# Side-chain replacements in an antibody against a DUF982 protein

The target was a DUF982 domain-containing protein from Alphaproteobacteria.

Target sequence: MRKLPKPTEQELREGPQAVSFLIANGNARQSCILQTSFPTKVQAQRYLLTNWPAVEKMARDALATGAVEDGQIKLVMP

Starting antibody Fv, numbered sequentially along each chain: VH: QITLKESGPTLVKPTQTLTLTCTFSGFSLSTVLVAISWIRQPPGKALEWLASIDWRDTKYYNPSLKSRLTVTKDTSKNQVVLTMTNMDPVDTATYYCARLELNAMDYWGQGTLVTVSS VL: DIQMTQSPSSLSTSVGDRVTITCRASQDISTYLAWYQQKPGKAPKLLIYDANLLQSGVASRFSGSGSGTDFTFTISSLQPEDVATYFCQQLKSNPLTFGQGTKLEIK

Computed backbone of the complex, before any changes:
């Protein structure tokens, strides 16, 4: 495994990082954001990739209930 | 190390079919949210996205060229193949394959110039 | 289709200057925008993704900002090795589309 990156100055100021992604909704794409507890974007992205089935299910469930805010589904890491 | 390399003919005659292979290493196309994209760039002009194929084997094509394009993959060989039918001199360009991971094309091949000429 | 319009088309400045390049999307693309550097005869290299996130291994003098339709790419202090063409790309909707490029030169 590669060495984890240190937080940038911006990441330190922002605190826990989020990662944005798209899911298909018919011919359209629905924007989503997953808030994580990780201090770097790289770690947040790695979490998204390694936990995709669970994250996709949360996003699909949110889409089904119409839980969209400012054009985006907002999720929090479990 | 992540690498991609395009291979195929560099000279094609009008009306012929172009077949290009992208061979990559350092990752698998079975990796979630990963795709291989094909992009071309005519000399001195803008980049044009052609097609993508993702980890689920879903294929995406530029609508303006869809009738001429086919993209397939062989995950066990780490290869993606693009075919483009009915080549014309206006299709002369450098053809790239690139890895699309999440929200960006983060690694690109060196490109291969394909000239379409009588 | 989402059109990406870059400006300026070309730019000539001095080493140490701040460089600013803009991209405008014809439709809202949220933050699904990347910036690439391309040197003559070479493939594009990813610099910025998600509008403002620096790719690993990329120098900190490069930055991006914006959301929605208006995006800005900045080189805080131009270096000789930054001579290249710069492209934006939207990744919100297919077909994925690129800006026409900005050719950056040093006086």
């Amino acid at each position: 495994m590669r060495k984890l990156p240190k937080p940038t100055e911006q990441e330190l100021r922002e605190g826990p990082q989020a990662v944005s992604f798209l899911i298909a909704n018919g011919n359209a794409r629905q924007s989503c954001i997953l808030q994580t507890s990780f201090p770097t974007k790289v770690q947040a992205q790695r979490y998204l990739l390694t936990n995709w089935p669970a994250v996709e299910k949360m996003a699909r469930d949110a889409l089904a209930t119409g839980a969209v805010e400012d054009g985006q589904i907002k999720l929090v890491m479990p | 190390q992540i690498t991609l390399k395009e291979s195929g003919p560099t000279l094609v005659k009008p009306t012929q079919t172009l077949t290009l292979t992208c061979t990559f290493s350092g990752f698998s196309l079975s990796t979630v949210l990963v795709a291989i994209s094909w992009i071309r760039q005519p000399p001195g002009k803008a980049l044009e996205w052609l097609a993508s194929i993702d980890w689920r084997d879903t294929k995406y094509y530029n609508p303006s060229l869809k009738s001429r394009l086919t993209v397939t993959k062989d995950t066990s060989k780490n290869q993606v193949v693009l075919t483009m039918t009915n080549m014309d001199p206006v299709d002369t360009a450098t053809y790239y394959c690139a890895r699309l991971e999440l929200n960006a094309m983060d690694y690109w091949g060196q490109g291969t110039l394909v000239t379409v000429s009588s | 289709d989402i059109q990406m319009t870059q400006s300026p088309s070309s730019l000539s400045t001095s080493v140490g200057d701040r460089v600013t390049i803009t991209c405008r999307a014809s439709q809202d693309i949220s933050t699904y925008l990347a910036w690439y550097q391309q040197k003559p005869g070479k493939a594009p290299k990813l610099l910025i993704y998600d509008a403002n996130l620096l790719q690993s291994g990329v120098a900190s003098r490069f930055s991006g900002s914006g959301s929605g339709t208006d995006f800005t790419f900045t080189i805080s202090s131009l270096q000789p090795e930054d001579v290249a063409t710069y492209f934006c790309q939207q990744l919100k909707s297919n077909p994925l589309t690129f800006g026409q490029g900005t050719k950056l030169e040093i006086k």

Nothing was measured in the laboratory; every structure and every effect on binding was a model's prediction.

## Heavy CDR-H3 beside the target's helical surface

The first mutant had threonine in place of heavy Leu102, a CDR-H3 residue that rested against Gln45 and Leu48 on a target helix. The calculation had no real preference between the two designs, so the starting antibody remained the baseline, the design to beat.

The mutant settled into a different pose, with heavy Thr102 against target Leu22 and its backbone hydrogen-bonded to target Arg29. Because the arrangement changed, the tie did not show that a small polar residue could do leucine's job at the helix.

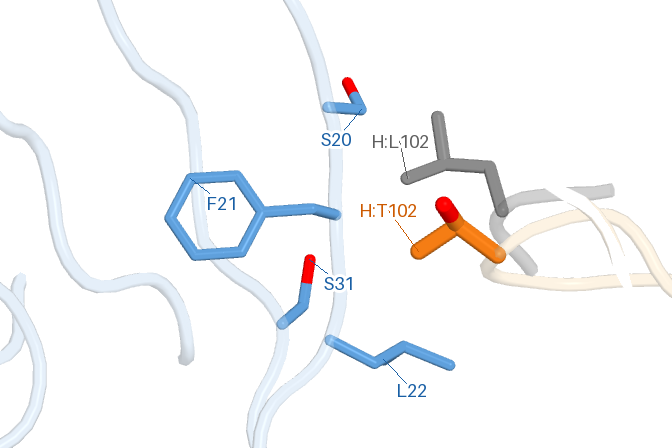
Threonine (orange) in place of heavy Leu102 (gray), with the earlier antibody overlaid on the new pose and target Ser20, Phe21, Leu22 and Ser31 in blue. The close-ups each come from a single predicted structure, whose polar contacts are dashed; only those that persist from model to model count as bonds in the text.

## The light chain around the target's strands and loop

The next mutant combined leucine in place of light Tyr49 with tryptophan in place of light Leu91. The tyrosine, a framework residue, had grazed target Lys41 and Gln45, while the CDR-L3 leucine had made marginal contact with target Leu22 and Arg29. The pair was predicted to destabilize the complex greatly and was dropped.

The model could not place this antibody reliably. Tryptophan may have been too bulky, or the tyrosine may have mattered more than its slight contacts suggested, but the two effects could not be separated.

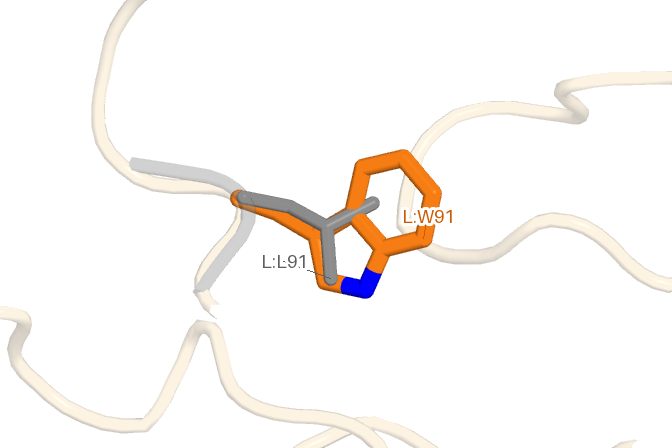
Tryptophan in place of light Leu91, overlaid on the baseline pose, with no target residue near enough to be drawn.

Leucine in place of light Tyr32 was then paired with phenylalanine in place of light Leu91. From CDR-L1, the tyrosine had lain across the target's strand residues Ser20, Phe21, Leu22 and Ser31, forming hydrogen bonds to Ser31 and the backbone of Phe21. Light Leu91 had only skirted target Leu22 and Arg29. The calculation strongly disfavored this mutant, and the baseline stood.

No dependable pose emerged. Loss of the tyrosine's ring and hydroxyl was a plausible cause, although an aromatic residue at light position 91, a feature shared with the previous mutant, could also have contributed.

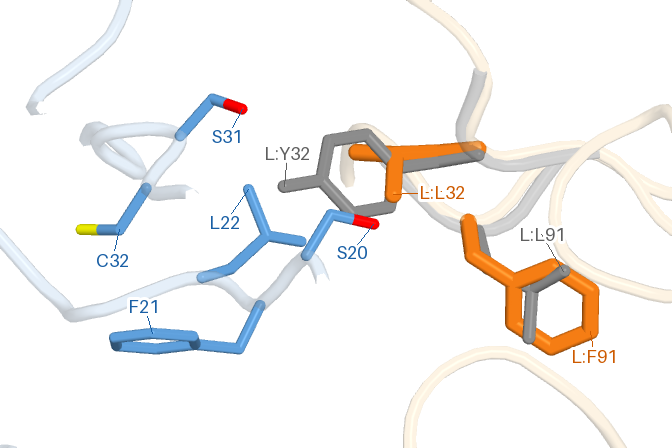
Leucine in place of light Tyr32 and phenylalanine in place of light Leu91, overlaid on the baseline pose beside target Ser20, Phe21, Leu22 and Ser31.

Nearby in CDR-L1, isoleucine was put in place of light Ser30, which had just brushed target Ser31. This replacement was predicted to stabilize the complex by a wide margin, and the mutant became the baseline.

Light Ile30 packed against Gln72 in a target loop, and light Lys92 gained a hydrogen bond to the backbone of target Arg29. The larger, nonpolar side chain probably covered surface that serine could not reach. Even a polar residue such as glutamine has methylene groups for a hydrophobic partner to lean on.

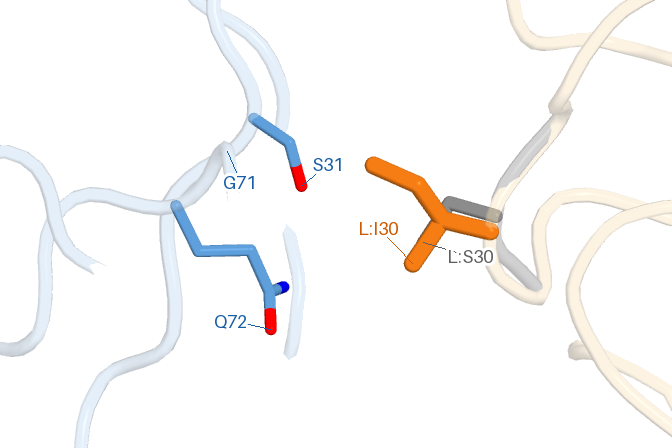
Isoleucine in place of light Ser30, with target Ser31, Gly71 and Gln72.

On this new baseline, phenylalanine in place of light Tyr32 removed only the hydroxyl from the residue that had hydrogen-bonded to target Ser31 and the Phe21 backbone. The mutant was disfavored by the calculation and set aside.

The ring still covered target Ser20, Phe21, Leu22 and Ser31, but its hydrogen bonds were gone. A new one between light Asn94 and target Arg29 apparently did not compensate. With the packing preserved, the comparison suggested that the hydroxyl made a contribution of its own.

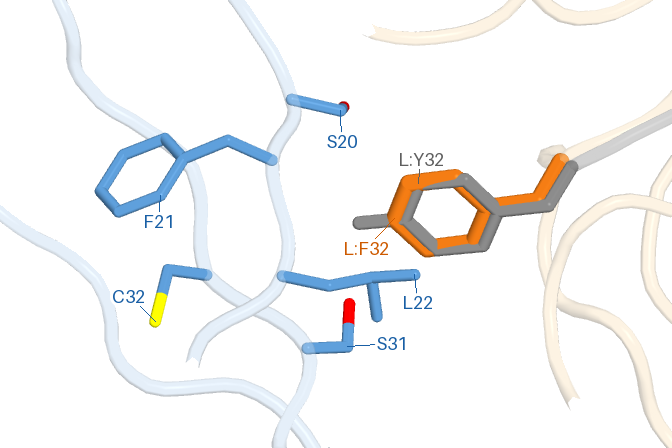
Phenylalanine in place of light Tyr32, with target Ser20, Phe21, Leu22 and Ser31.

## Light CDR-L3 and its neighbors near target Arg29

Glycine was tried in place of light Asn94, a CDR-L3 residue in glancing contact with target Arg29. The model predicted a less stable complex, so asparagine stayed.

Light Gly94 made no lasting contact with the target. So little contact was lost that it hardly explained the result; glycine's greater backbone freedom may have loosened the loop.

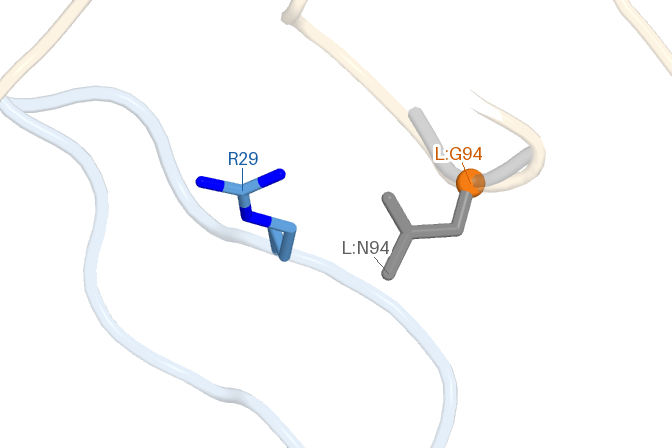
Glycine in place of light Asn94, with target Arg29.

Another mutant had glycine in place of light Lys92, which had lain against target Leu22 and hydrogen-bonded to the backbone of target Arg29. It was heavily disfavored by the calculation and was not kept.

The model found no convincing way to dock it. Lysine offers both a hydrocarbon stem suited to leucine and an amino group suited to a backbone carbonyl. Glycine probably forfeited both interactions, and may have made the loop more flexible as well.

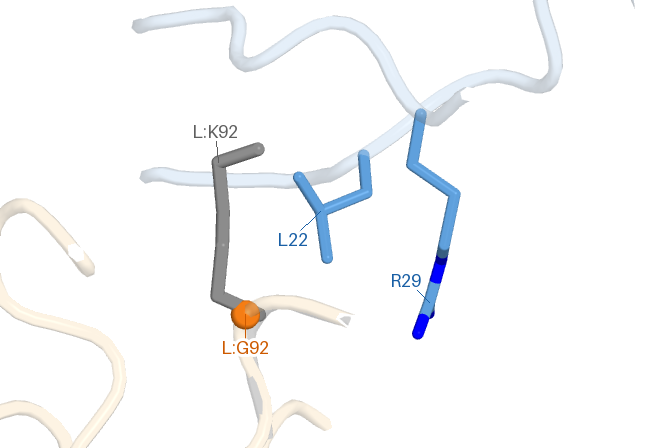
Glycine in place of light Lys92, overlaid on the baseline pose beside target Leu22 and Arg29.

Next came leucine in place of light Ile30, together with arginine in place of light Ser93. The isoleucine had pressed on target Gln72, and the CDR-L3 serine had scarcely reached target Arg29. Together the replacements were predicted to destabilize the complex, and neither was carried forward.

Light Leu30 only skimmed target Ser31, Gly71 and Gln72, while light Arg93 stayed at the fringe of target Arg29. Leucine branches farther from the backbone than isoleucine and may have fitted less snugly. Placing a positive charge near the target's arginine could also have been costly.

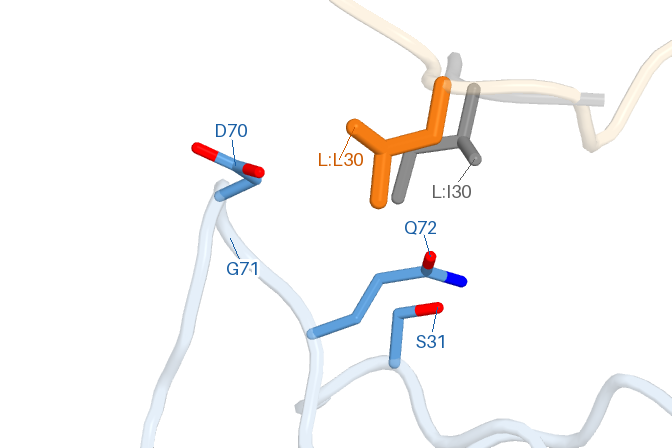
Leucine in place of light Ile30, with target Ser31, Asp70, Gly71 and Gln72.

## The rim of the interface and the strand surface

In CDR-H3, valine was put in place of heavy Glu101, which had made faint contact with target Leu49. Predicted stability was essentially unchanged, and the baseline kept its glutamate.

Heavy Val101 had no persistent contact with the target. The negative charge therefore seemed dispensable, while a short hydrophobic side chain offered no evident advantage.

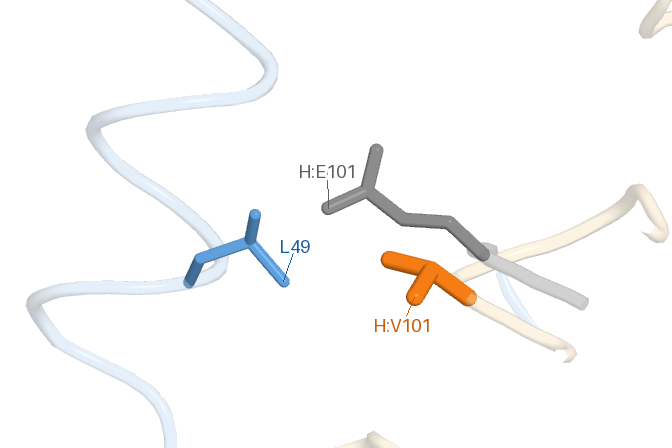
Valine in place of heavy Glu101, with target Leu49.

Serine in place of light Tyr32 exchanged one hydroxyl-bearing residue for another where the tyrosine had spanned target Ser20, Phe21, Leu22 and Ser31. A large destabilization was predicted, and the mutant was discarded.

Its position on the target was too uncertain to interpret. Serine's hydroxyl sits close to the backbone, so it presumably could not reach the tyrosine's hydrogen-bond partners, and there was no ring to supply packing.

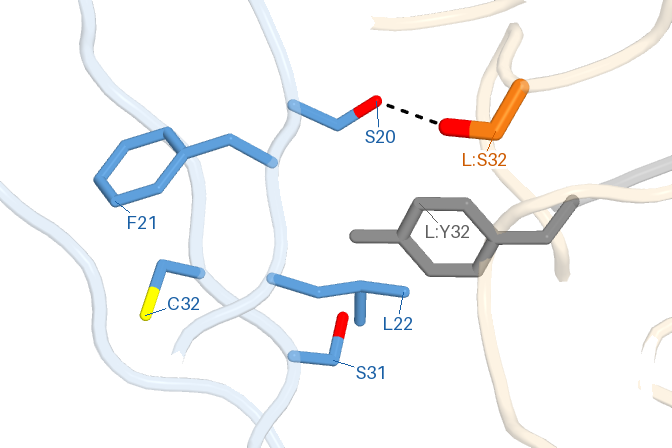
Serine in place of light Tyr32, overlaid on the baseline pose beside target Ser20, Phe21, Leu22 and Ser31.

In CDR-L2, leucine was tried in place of light Asn52, which had no consistent partner on the target. The calculation disfavored the replacement, leaving the baseline as it was.

Light Leu52 found no partner either, so the contacts did not explain the outcome. An exposed hydrophobic group or an altered loop shape was a possible cause.

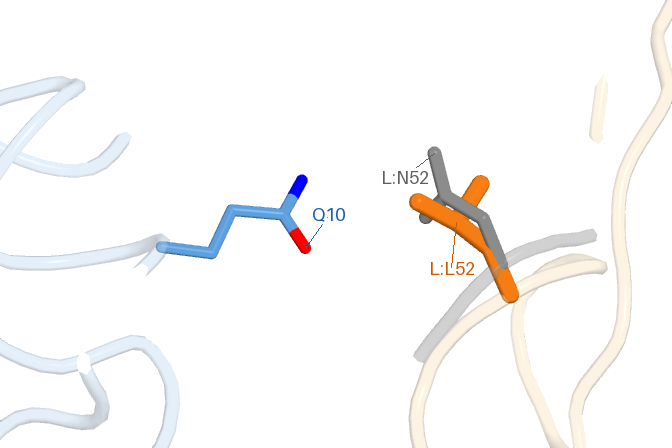
Leucine in place of light Asn52, with target Gln10.

Methionine in place of light Tyr32 brought a long, flexible side chain to the spot where the tyrosine had packed on the target's strands and hydrogen-bonded to them. This was predicted to destabilize the complex severely, and tyrosine was retained.

The model gave no trustworthy pose. Of the single replacements here, phenylalanine had preserved the packing, whereas serine and methionine left no clear complex. That pattern suggested that a flat aromatic ring anchored the antibody and that hydrophobic bulk alone was insufficient.

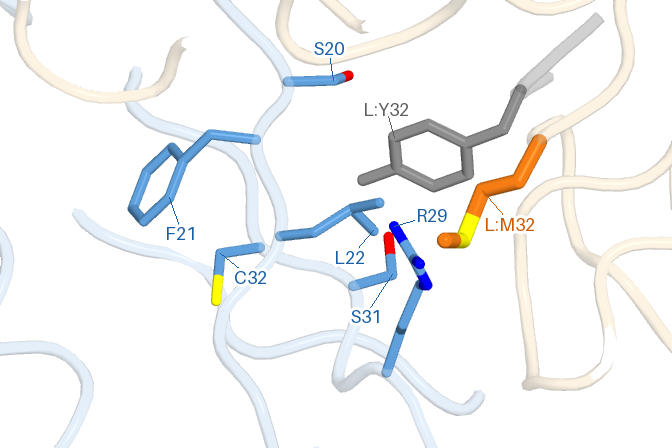
Methionine in place of light Tyr32, overlaid on the baseline pose beside target Ser20, Phe21, Leu22, Arg29 and Ser31.

## Around target Leu49 and Lys41

Phenylalanine was then put in place of heavy Glu101, the CDR-H3 residue that had grazed target Leu49. The calculation favored this mutant, which became the baseline.

Heavy Phe101 packed against target Leu49, although neighboring heavy Leu102 lost its packing with target Leu48. Since valine had made no difference, removing the charge was unlikely to explain the gain. More probably, the ring reached a hydrophobic surface that valine could not.

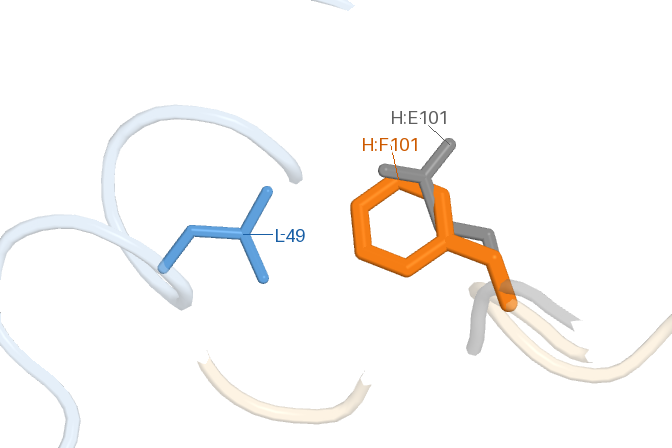
Phenylalanine in place of heavy Glu101, with target Leu49.

Histidine in place of heavy Phe101 offered a smaller, more polar ring at the contact with target Leu49. The calculation rated the two about equally, so phenylalanine remained.

Heavy His101 still rested on target Leu49, and heavy Leu102 now did too. Across the residues tried at heavy position 101, a ring with sufficient reach seemed to matter more than strong hydrophobicity.

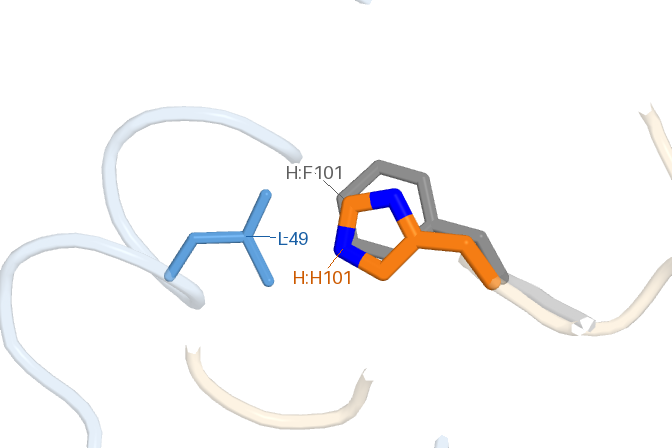
Histidine in place of heavy Phe101, with target Leu49.

Valine in place of light Leu53 was combined with aspartate in place of light Ser93. The CDR-L2 leucine had leaned on target Lys41, and the CDR-L3 serine had brushed target Arg29. The pair was predicted to stabilize the complex, and both replacements entered the baseline.

Light Val53 kept the packing against target Lys41, while light Asp93 remained in only marginal contact with target Arg29, so the contacts offered no clear explanation. Aspartate may have been attracted to the arginine, consistent with the earlier setback for the mutant carrying light Arg93, but no salt bridge appeared there. Neither replacement was tested alone, so neither could take the credit.

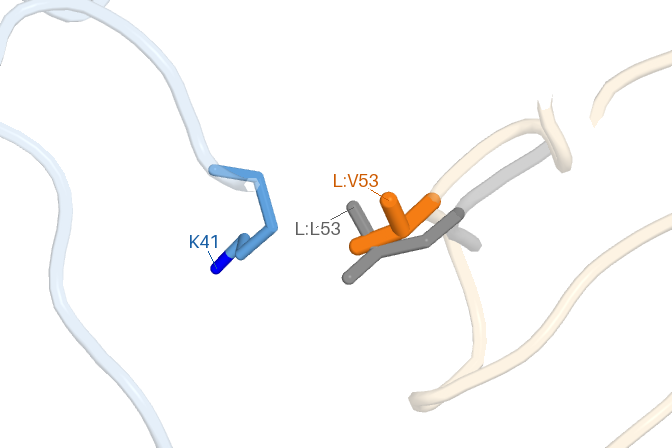
Valine in place of light Leu53, with target Lys41.

## The whole interface

The best design overall carried heavy Phe101 with light Ile30, Val53 and Asp93. It was predicted to form a far more stable complex than the starting antibody, and the model was confident in its interface.

Final sequence: VH: QITLKESGPTLVKPTQTLTLTCTFSGFSLSTVLVAISWIRQPPGKALEWLASIDWRDTKYYNPSLKSRLTVTKDTSKNQVVLTMTNMDPVDTATYYCARLFLNAMDYWGQGTLVTVSS VL: DIQMTQSPSSLSTSVGDRVTITCRASQDIITYLAWYQQKPGKAPKLLIYDANVLQSGVASRFSGSGSGTDFTFTISSLQPEDVATYFCQQLKDNPLTFGQGTKLEIK

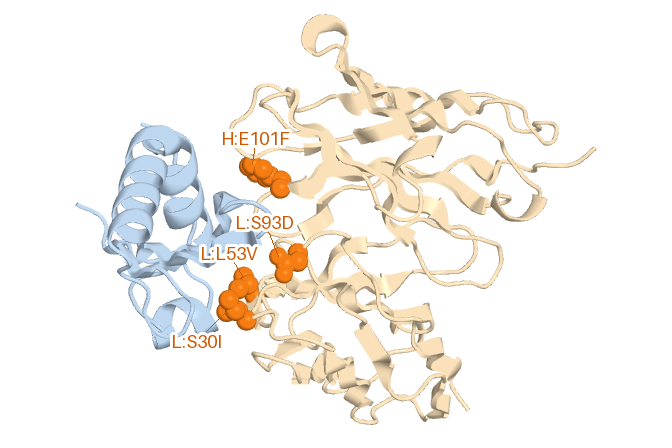
The whole final complex, with the target in pale blue, the antibody in pale orange and the side chains that differ from the start as orange spheres.

At the target's strands, the predictions favored tyrosine at light position 32, with its ring for packing and its hydroxyl for hydrogen bonds, and lysine at light position 92, engaging target Leu22 and Arg29. They favored isoleucine at light position 30, against target Gln72, and a ring such as phenylalanine or histidine at heavy position 101, against target Leu49. Light Val53 and Asp93 were favored as a pair.

Other modelled contacts completed the site, though their importance was not tested individually. Heavy Val32 and Leu33 covered target Trp52, heavy Arg56 formed a salt bridge with target Glu56, heavy Asn103 hydrogen-bonded to the backbone of target Ser20, and light Tyr49 hydrogen-bonded to target Gln45.

The predictions argued against losing the ring or hydroxyl of light Tyr32, against glycine at light position 92 or 94, and against leucine at light position 52. Aromatic residues at light position 91 and arginine at light position 93 also warranted caution, although they were disfavored only in combination with other replacements.